Client: The target is a glutathione S-transferase family protein from Pseudomonas.

Target sequence: MSHKSIKLYRHPNSEQHHCIELMLSLLGLHTELVSVDLMRGGFPLPEFLAGNGSGQVPFIDDDGTVVADCNAILVYLAATYGDGQWLPSDHLVLARVLCWLSLTDEENDSKPVSARLLTESDAGYGAEDHFIRTLSLLKEMDMALTVNKYLVCGEPTIADVSAYTYLSHVPSAYISLFDYPLIREWLTTVSSLPRFVNVYCQQRFYEDHQWSVSG

Starting minibinder: VTPEERLRARQLLAAGEYLQRKDLQRIDILRIFGQISDDEARALEARVRRAAERHAERMRAILRQP

A model of the two together, with the target as the first chain:
Amino acid sequence: MSHKSIKLYRHPNSEQHHCIELMLSLLGLHTELVSVDLMRGGFPLPEFLAGNGSGQVPFIDDDGTVVADCNAILVYLAATYGDGQWLPSDHLVLARVLCWLSLTDEENDSKPVSARLLTESDAGYGAEDHFIRTLSLLKEMDMALTVNKYLVCGEPTIADVSAYTYLSHVPSAYISLFDYPLIREWLTTVSSLPRFVNVYCQQRFYEDHQWSVSG
Amino acid sequence: VTPEERLRARQLLAAGEYLQRKDLQRIDILRIFGQISDDEARALEARVRRAAERHAERMRAILRQP
Repeated sequence: MSHKSIKLYRHPNSEQHHCIELMLSLLGLHTELVSVDLMRGGFPLPEFLAGNGSGQVPFIDDDGTVVADCNAILVYLAATYGDGQWLPSDHLVLARVLCWLSLTDEENDSKPVSARLLTESDAGYGAEDHFIRTLSLLKEMDMALTVNKYLVCGEPTIADVSAYTYLSHVPSAYISLFDYPLIREWLTTVSSLPRFVNVYCQQRFYEDHQWSVSG
Repeated sequence: VTPEERLRARQLLAAGEYLQRKDLQRIDILRIFGQISDDEARALEARVRRAAERHAERMRAILRQP
């Protein structure tokens, strides 16, 4: 691995880039964070964004190679710098990794702000649907971890990076992991990986016991 | 209300706050990249805040019950 520095363009008030920071660190790559809210006059790199289409964040610039979309970036980084790890080439294993990326993508809500507001007139802002989806994810993770050390297999993949990041963003008041000891063990396993970095405040993982006694 | 109903109301209150934060972040990104105007962003933000507050008040009303 070279000691490359990859530019990561992100909004400072968004958490979407955290999985990419974690992935870059796990791969031993240096990160140059670029705030898009400080870039006046539109897109940060107009010629690259024009070629990239929508001008979304997060995106990376790897020596002129621009990749947008969190999942696409994870795939690119793992395929390019993972040295056969993080994104296995076996087609069934790869398919399972991609399924997990779909489930754990915070941006993957196919119902953007406008769709949520349209349904909210007669429903509780979509909070119950999101809560149910999050509980379903915990159940799927719990089942997977009965069979594998990591979500897909015996080795970590970008599925674990995405899921770890997702769980770290959900407020502790919202999600209790008390009934999920395998998930709690998995969190310790992932956070013990070489070059793991805590890219956000993690006090909410240490407060699971408060959730268990408050009910 | 039962303890289960009270716990669920707290969880749904937290879920609504999380969704509001994500919605406001998304609107700001759309504005920064010129996909919506400043006026459109303000209108969407106001709608998000109103919807989130209606949800939050429903949950708080449950939590105020003995």

Consultant: All structures and outcomes here are computed from models of the two proteins together, not measured.

Client: What happens with tryptophan in place of the binder's Leu12 and isoleucine in place of Arg26?

Consultant: Predicted affinity decreases. Tryptophan keeps leucine's contacts and reaches the target's Tyr174, but isoleucine cannot maintain arginine's salt bridge to the target's Glu107. The lost charge pair may outweigh the added surface, though either mutation could be responsible.

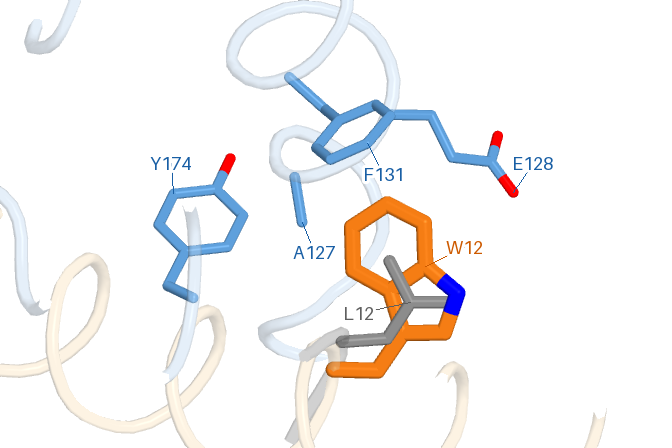
Tryptophan in place of Leu12 near Ala127, Glu128, Phe131 and Tyr174, with the old side chain gray, the new orange and target residues blue. Only one of the repeated predictions is pictured each time, with dashes for its possible hydrogen bonds; the text counts only contacts that most of the models share.

Client: And phenylalanine in place of Leu7, lysine in place of Arg8 and leucine in place of Ala15?

Consultant: The design ranks lower. Position 7 has no lasting target contact either way. Lys8 trades arginine's contact with the target's Phe131 for a salt bridge to Glu128, while Leu15 adds the target's His130 and Phe131. Those contacts don't clearly explain the decline.

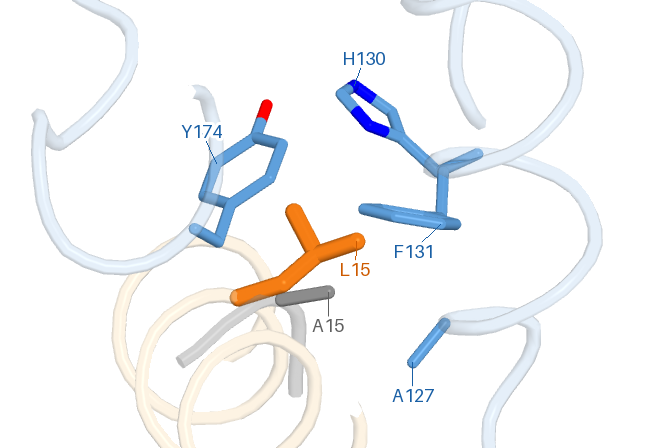
Leucine in place of Ala15, with the target's Ala127, His130, Phe131 and Tyr174.

Client: How about lysine in place of Arg26 and asparagine in place of His55?

Consultant: The modelled interaction is essentially unchanged. Lysine preserves the positive charge and the salt bridge to the target's Glu107, though it sits near the similarly charged Arg116. Asn55, in the second helix, still touches the target's Gly124 but loses histidine's hydrogen bond there, suggesting that bond is dispensable.

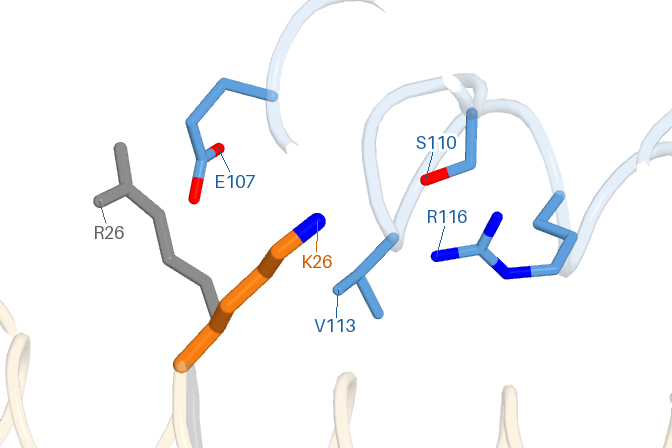
Lysine in place of Arg26, with the target's Glu107, Ser110, Val113 and Arg116.

Client: What about valine in place of Leu12, tyrosine in place of Arg26 and isoleucine in place of Phe33?

Consultant: The combination is predicted to diminish binding. Val12 keeps leucine's partners, but Tyr26 loses the bridge to the target's Glu107, and Ile33 leaves the target's Phe43 and Val57. Both uncharged replacements at 26 have accompanied declines, hinting that charge matters, although position 12 also changed each time.

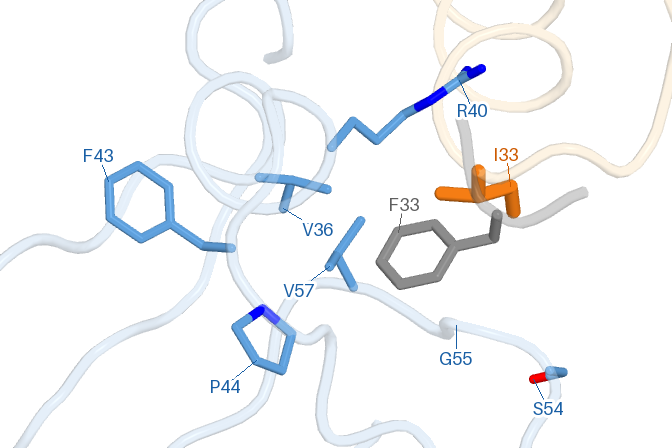
Isoleucine in place of Phe33, with the target's Phe43, Ser54, Gly55 and Val57.

Client: Suppose we put leucine in place of Phe33 and methionine in place of Leu44?

Consultant: The rank holds about level. Leu33 exchanges the ring's contacts for one with the target's Gln56, while Met44 reaches the target's Val113 and Ser114. Either the ring contributes little or methionine compensates.

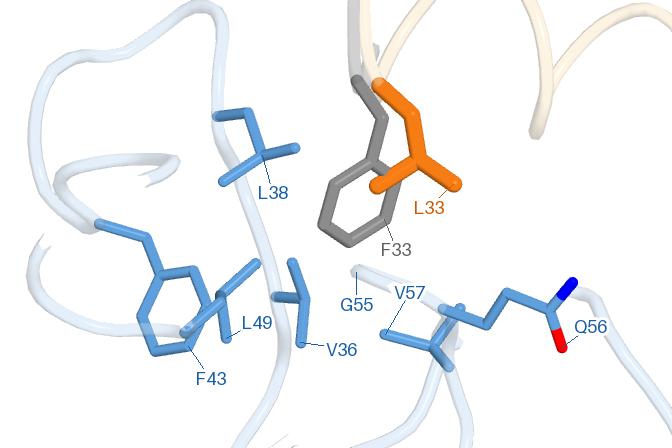
Leucine in place of Phe33, with the target's Phe43, Gly55, Gln56 and Val57.

Client: And methionine in place of Leu19, with valine in place of Ile32?

Consultant: Predicted affinity stays about the same. Methionine, flexible and similar in size to leucine, still lies against the target's Tyr125, Ala127 and His130, and adds Gly126. Val32 keeps the target's Asp37 and adds Val36. These conservative mutations seem tolerated, although the binder's Asp23 loses its hydrogen bond to the target's Tyr125.

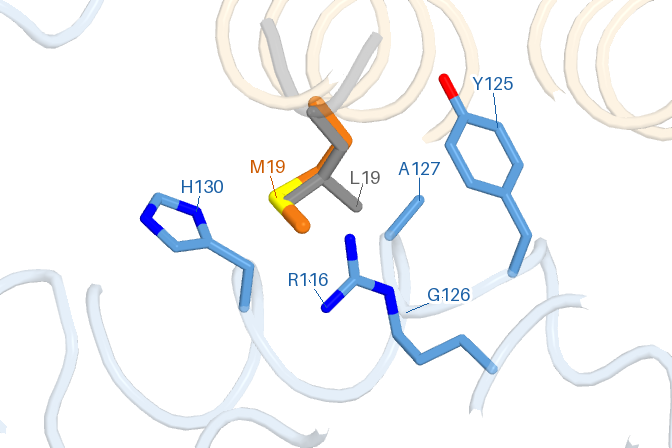
Methionine in place of Leu19, with the target's Tyr125, Gly126, Ala127 and His130.

Client: What comes of arginine in place of Glu45 and valine in place of Ala52?

Consultant: The modelled interaction gets stronger, and this becomes the reference. Both sit in the second helix, where position 45 makes no persistent target contact. Valine, like alanine, meets the target's Tyr125, perhaps covering the ring better. The binder's Tyr18 and Arg21 also gain contacts with the target's His169. Neither mutation can be credited alone.

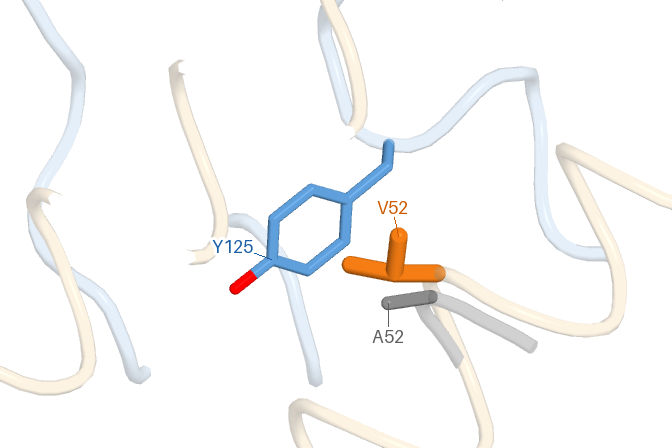
Valine in place of Ala52, beside the target's Tyr125.

Client: How does that reference fare with valine in place of Ala15 and lysine in place of Gln35?

Consultant: It ranks higher, so both mutations carry forward. Val15 keeps the target's Ala127 and Tyr174 and adds His130 and Phe131, plausibly filling an aromatic hollow. Leucine reached the same residues in a lower-ranked design, so shape or the accompanying mutations must matter. In the binder's loop, Lys35 only grazes the target's Ser54, whose backbone glutamine hydrogen-bonded.

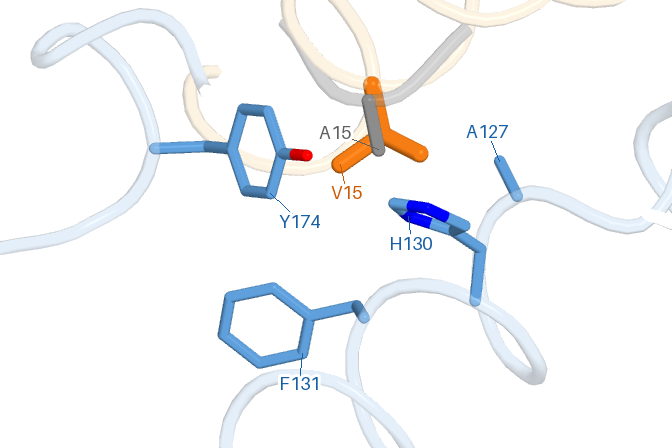
Valine in place of Ala15, with the target's Ala127, His130, Phe131 and Tyr174.

Client: What about phenylalanine in place of Tyr18 and lysine in place of Asp38?

Consultant: There is no real change in predicted affinity. Phenylalanine keeps the target's His130 and Pro171 and adds Tyr174, so the ring probably matters more than the hydroxyl. Position 38 stays off the interface with either charge.

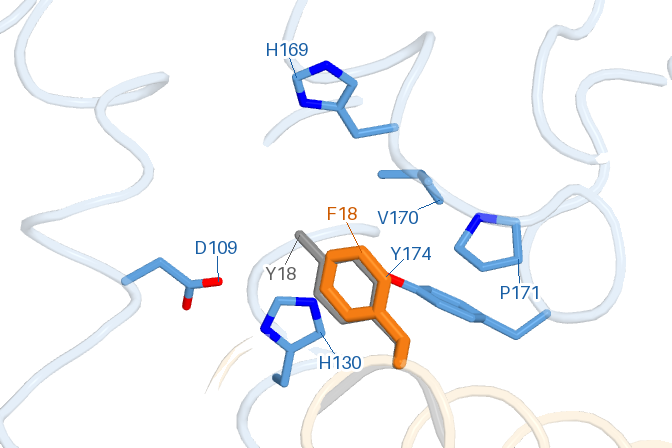
Phenylalanine in place of Tyr18, with the target's His130, Pro171 and Tyr174.

Client: And valine in place of both Gln25 and Asp28, with glutamine in place of Leu30?

Consultant: Together they are predicted to boost binding, giving a new reference. Val25 stays against the target's Asn13 and Ser14 without glutamine's hydrogen bond. Val28 loses aspartate's hydrogen bond to the target's His11, and position 30 remains out of contact. Burying polar groups costs energy as they shed water, so valines may suit this patch, but the contacts alone don't explain the gain.

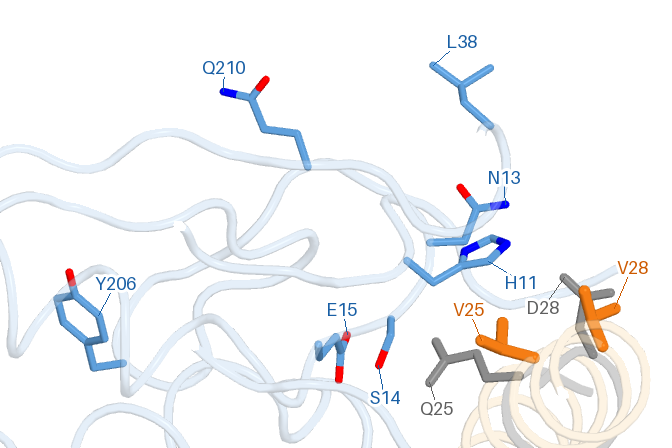
Valine in place of Gln25 and Asp28, with the target's His11, Asn13 and Ser14.

Client: What follows from tryptophan in place of Leu19 and isoleucine in place of Leu44?

Consultant: Predicted affinity decreases sharply. Trp19 retains the target's Arg116, Tyr125 and His130 and adds Asp109, but the binder's Leu12 and Val15 both lose the target's Phe131. Position 44 stays peripheral. The bulky ring may wedge the first helix away from that aromatic patch.

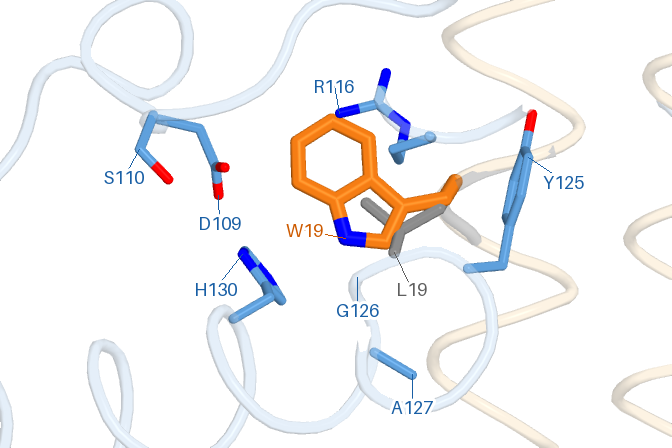
Tryptophan in place of Leu19, with the target's Asp109, Arg116, Tyr125 and His130.

Client: And alanine in place of Leu19, with serine in place of Asp23?

Consultant: This ranks far lower, and the binder shifts on the target. Ala19 gives up leucine's partners and meets only the target's Val113. Ser23 touches the target's Ser114, forfeiting aspartate's salt bridge to Arg116 and hydrogen bond to Tyr125. Shrinking both side chains probably removes a central anchor.

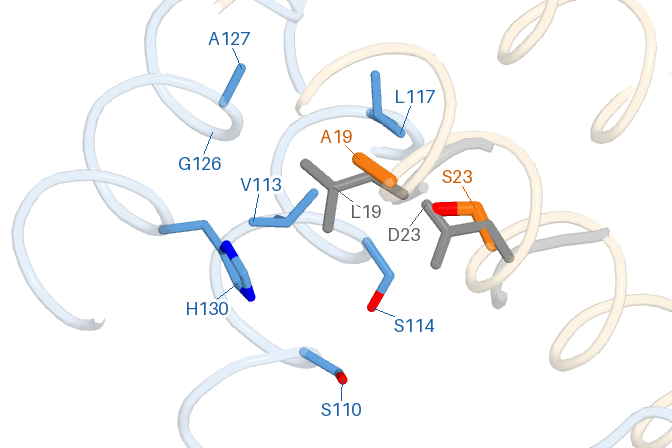
Alanine in place of Leu19 and serine in place of Asp23, with the target's Val113, Ser114 and His130.

Client: How about isoleucine in place of Asp23, valine in place of Ile32 and asparagine in place of Lys35?

Consultant: The modelled interaction gets much weaker, again with the binder displaced. Ile23 lies against the target's Ser114 and Leu117 and cannot pair with Arg116. Asn35 lacks the hydrogen bond to the target's Ser54 backbone that lysine makes in the current reference. Val32 is marginal and was tolerated earlier, so losing Asp23 is the likeliest cause.

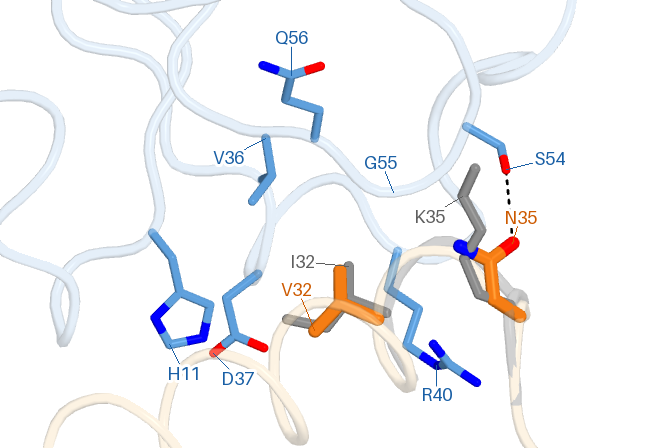
Valine in place of Ile32 and asparagine in place of Lys35, with the target's Val36, Asp37, Ser54 and Gly55.

Client: What about asparagine in place of Ile29, lysine in place of Arg47 and glutamate in place of Arg58?

Consultant: They are predicted to diminish binding. Asn29 swaps isoleucine's nonpolar contacts with the target's His11 and Val57 for contact with Gln56 and a hydrogen bond to the Val57 backbone. Lys47 keeps the target's Leu117, while Glu58 loses arginine's faint contacts around the target's Glu120. Lost packing or the charge reversal could be responsible.

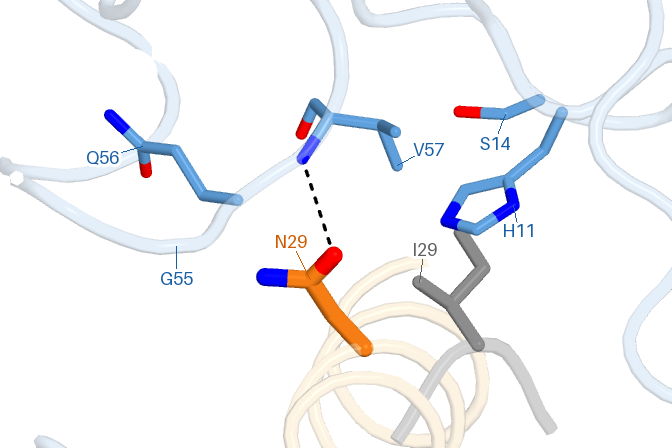
Asparagine in place of Ile29, with the target's His11, Gln56 and Val57.

Client: And phenylalanine in place of Tyr18, with valine in place of Phe33?

Consultant: The design ranks about the same. Phe18 again keeps tyrosine's contacts and adds the target's Tyr174. Val33 retains the target's Gly55 and gains Phe48 but loses the ring's other partners, further suggesting that position 33 need not be aromatic.

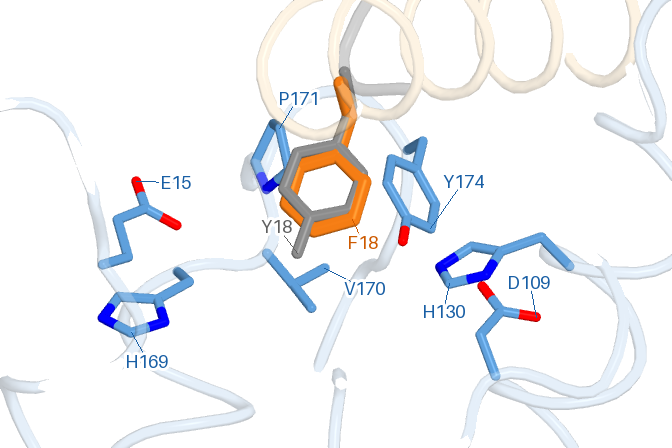
Phenylalanine in place of Tyr18, with the target's His130, His169, Pro171 and Tyr174.

Client: Which design is best overall?

Consultant: The reference from the tenth trial, carrying Val15, Val25, Val28, Gln30, Lys35, Arg45 and Val52. It ranks far higher than the start, and its interface is predicted with confidence.

Final sequence: VTPEERLRARQLLAVGEYLQRKDLVRIVIQRIFGKISDDEARALRARVRRAVERHAERMRAILRQP

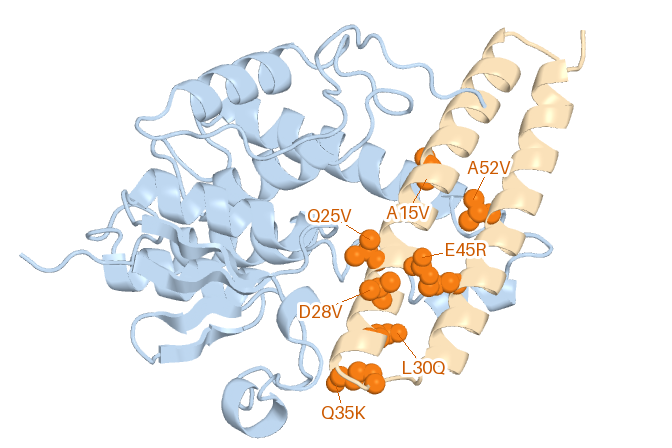
The final complex, with the target pale blue, the binder pale orange and side chains differing from the start as orange spheres.

Client: What does this target want from a binder?

Consultant: The predictions favor a first helix centered on a medium-sized nonpolar residue at 19, against the target's Tyr125 and His130, and aspartate at 23, paired with the target's Arg116. Around these, they favor Leu12 and Val15 against the target's Phe131, an aromatic ring at 18 by the target's Pro171, and nonpolar residues at 25 and 29. From the second helix, Val52 covers the target's Tyr125. Position 33 accepts some smaller nonpolar side chains.

The changes to avoid are a very large or very small residue at 19, loss of the acid at 23 and, more tentatively, a polar residue at 29 or an uncharged one at 26, although Arg26 no longer bridges to the target's Glu107 in the final model. Since mutations always came in groups, each preference is an inference.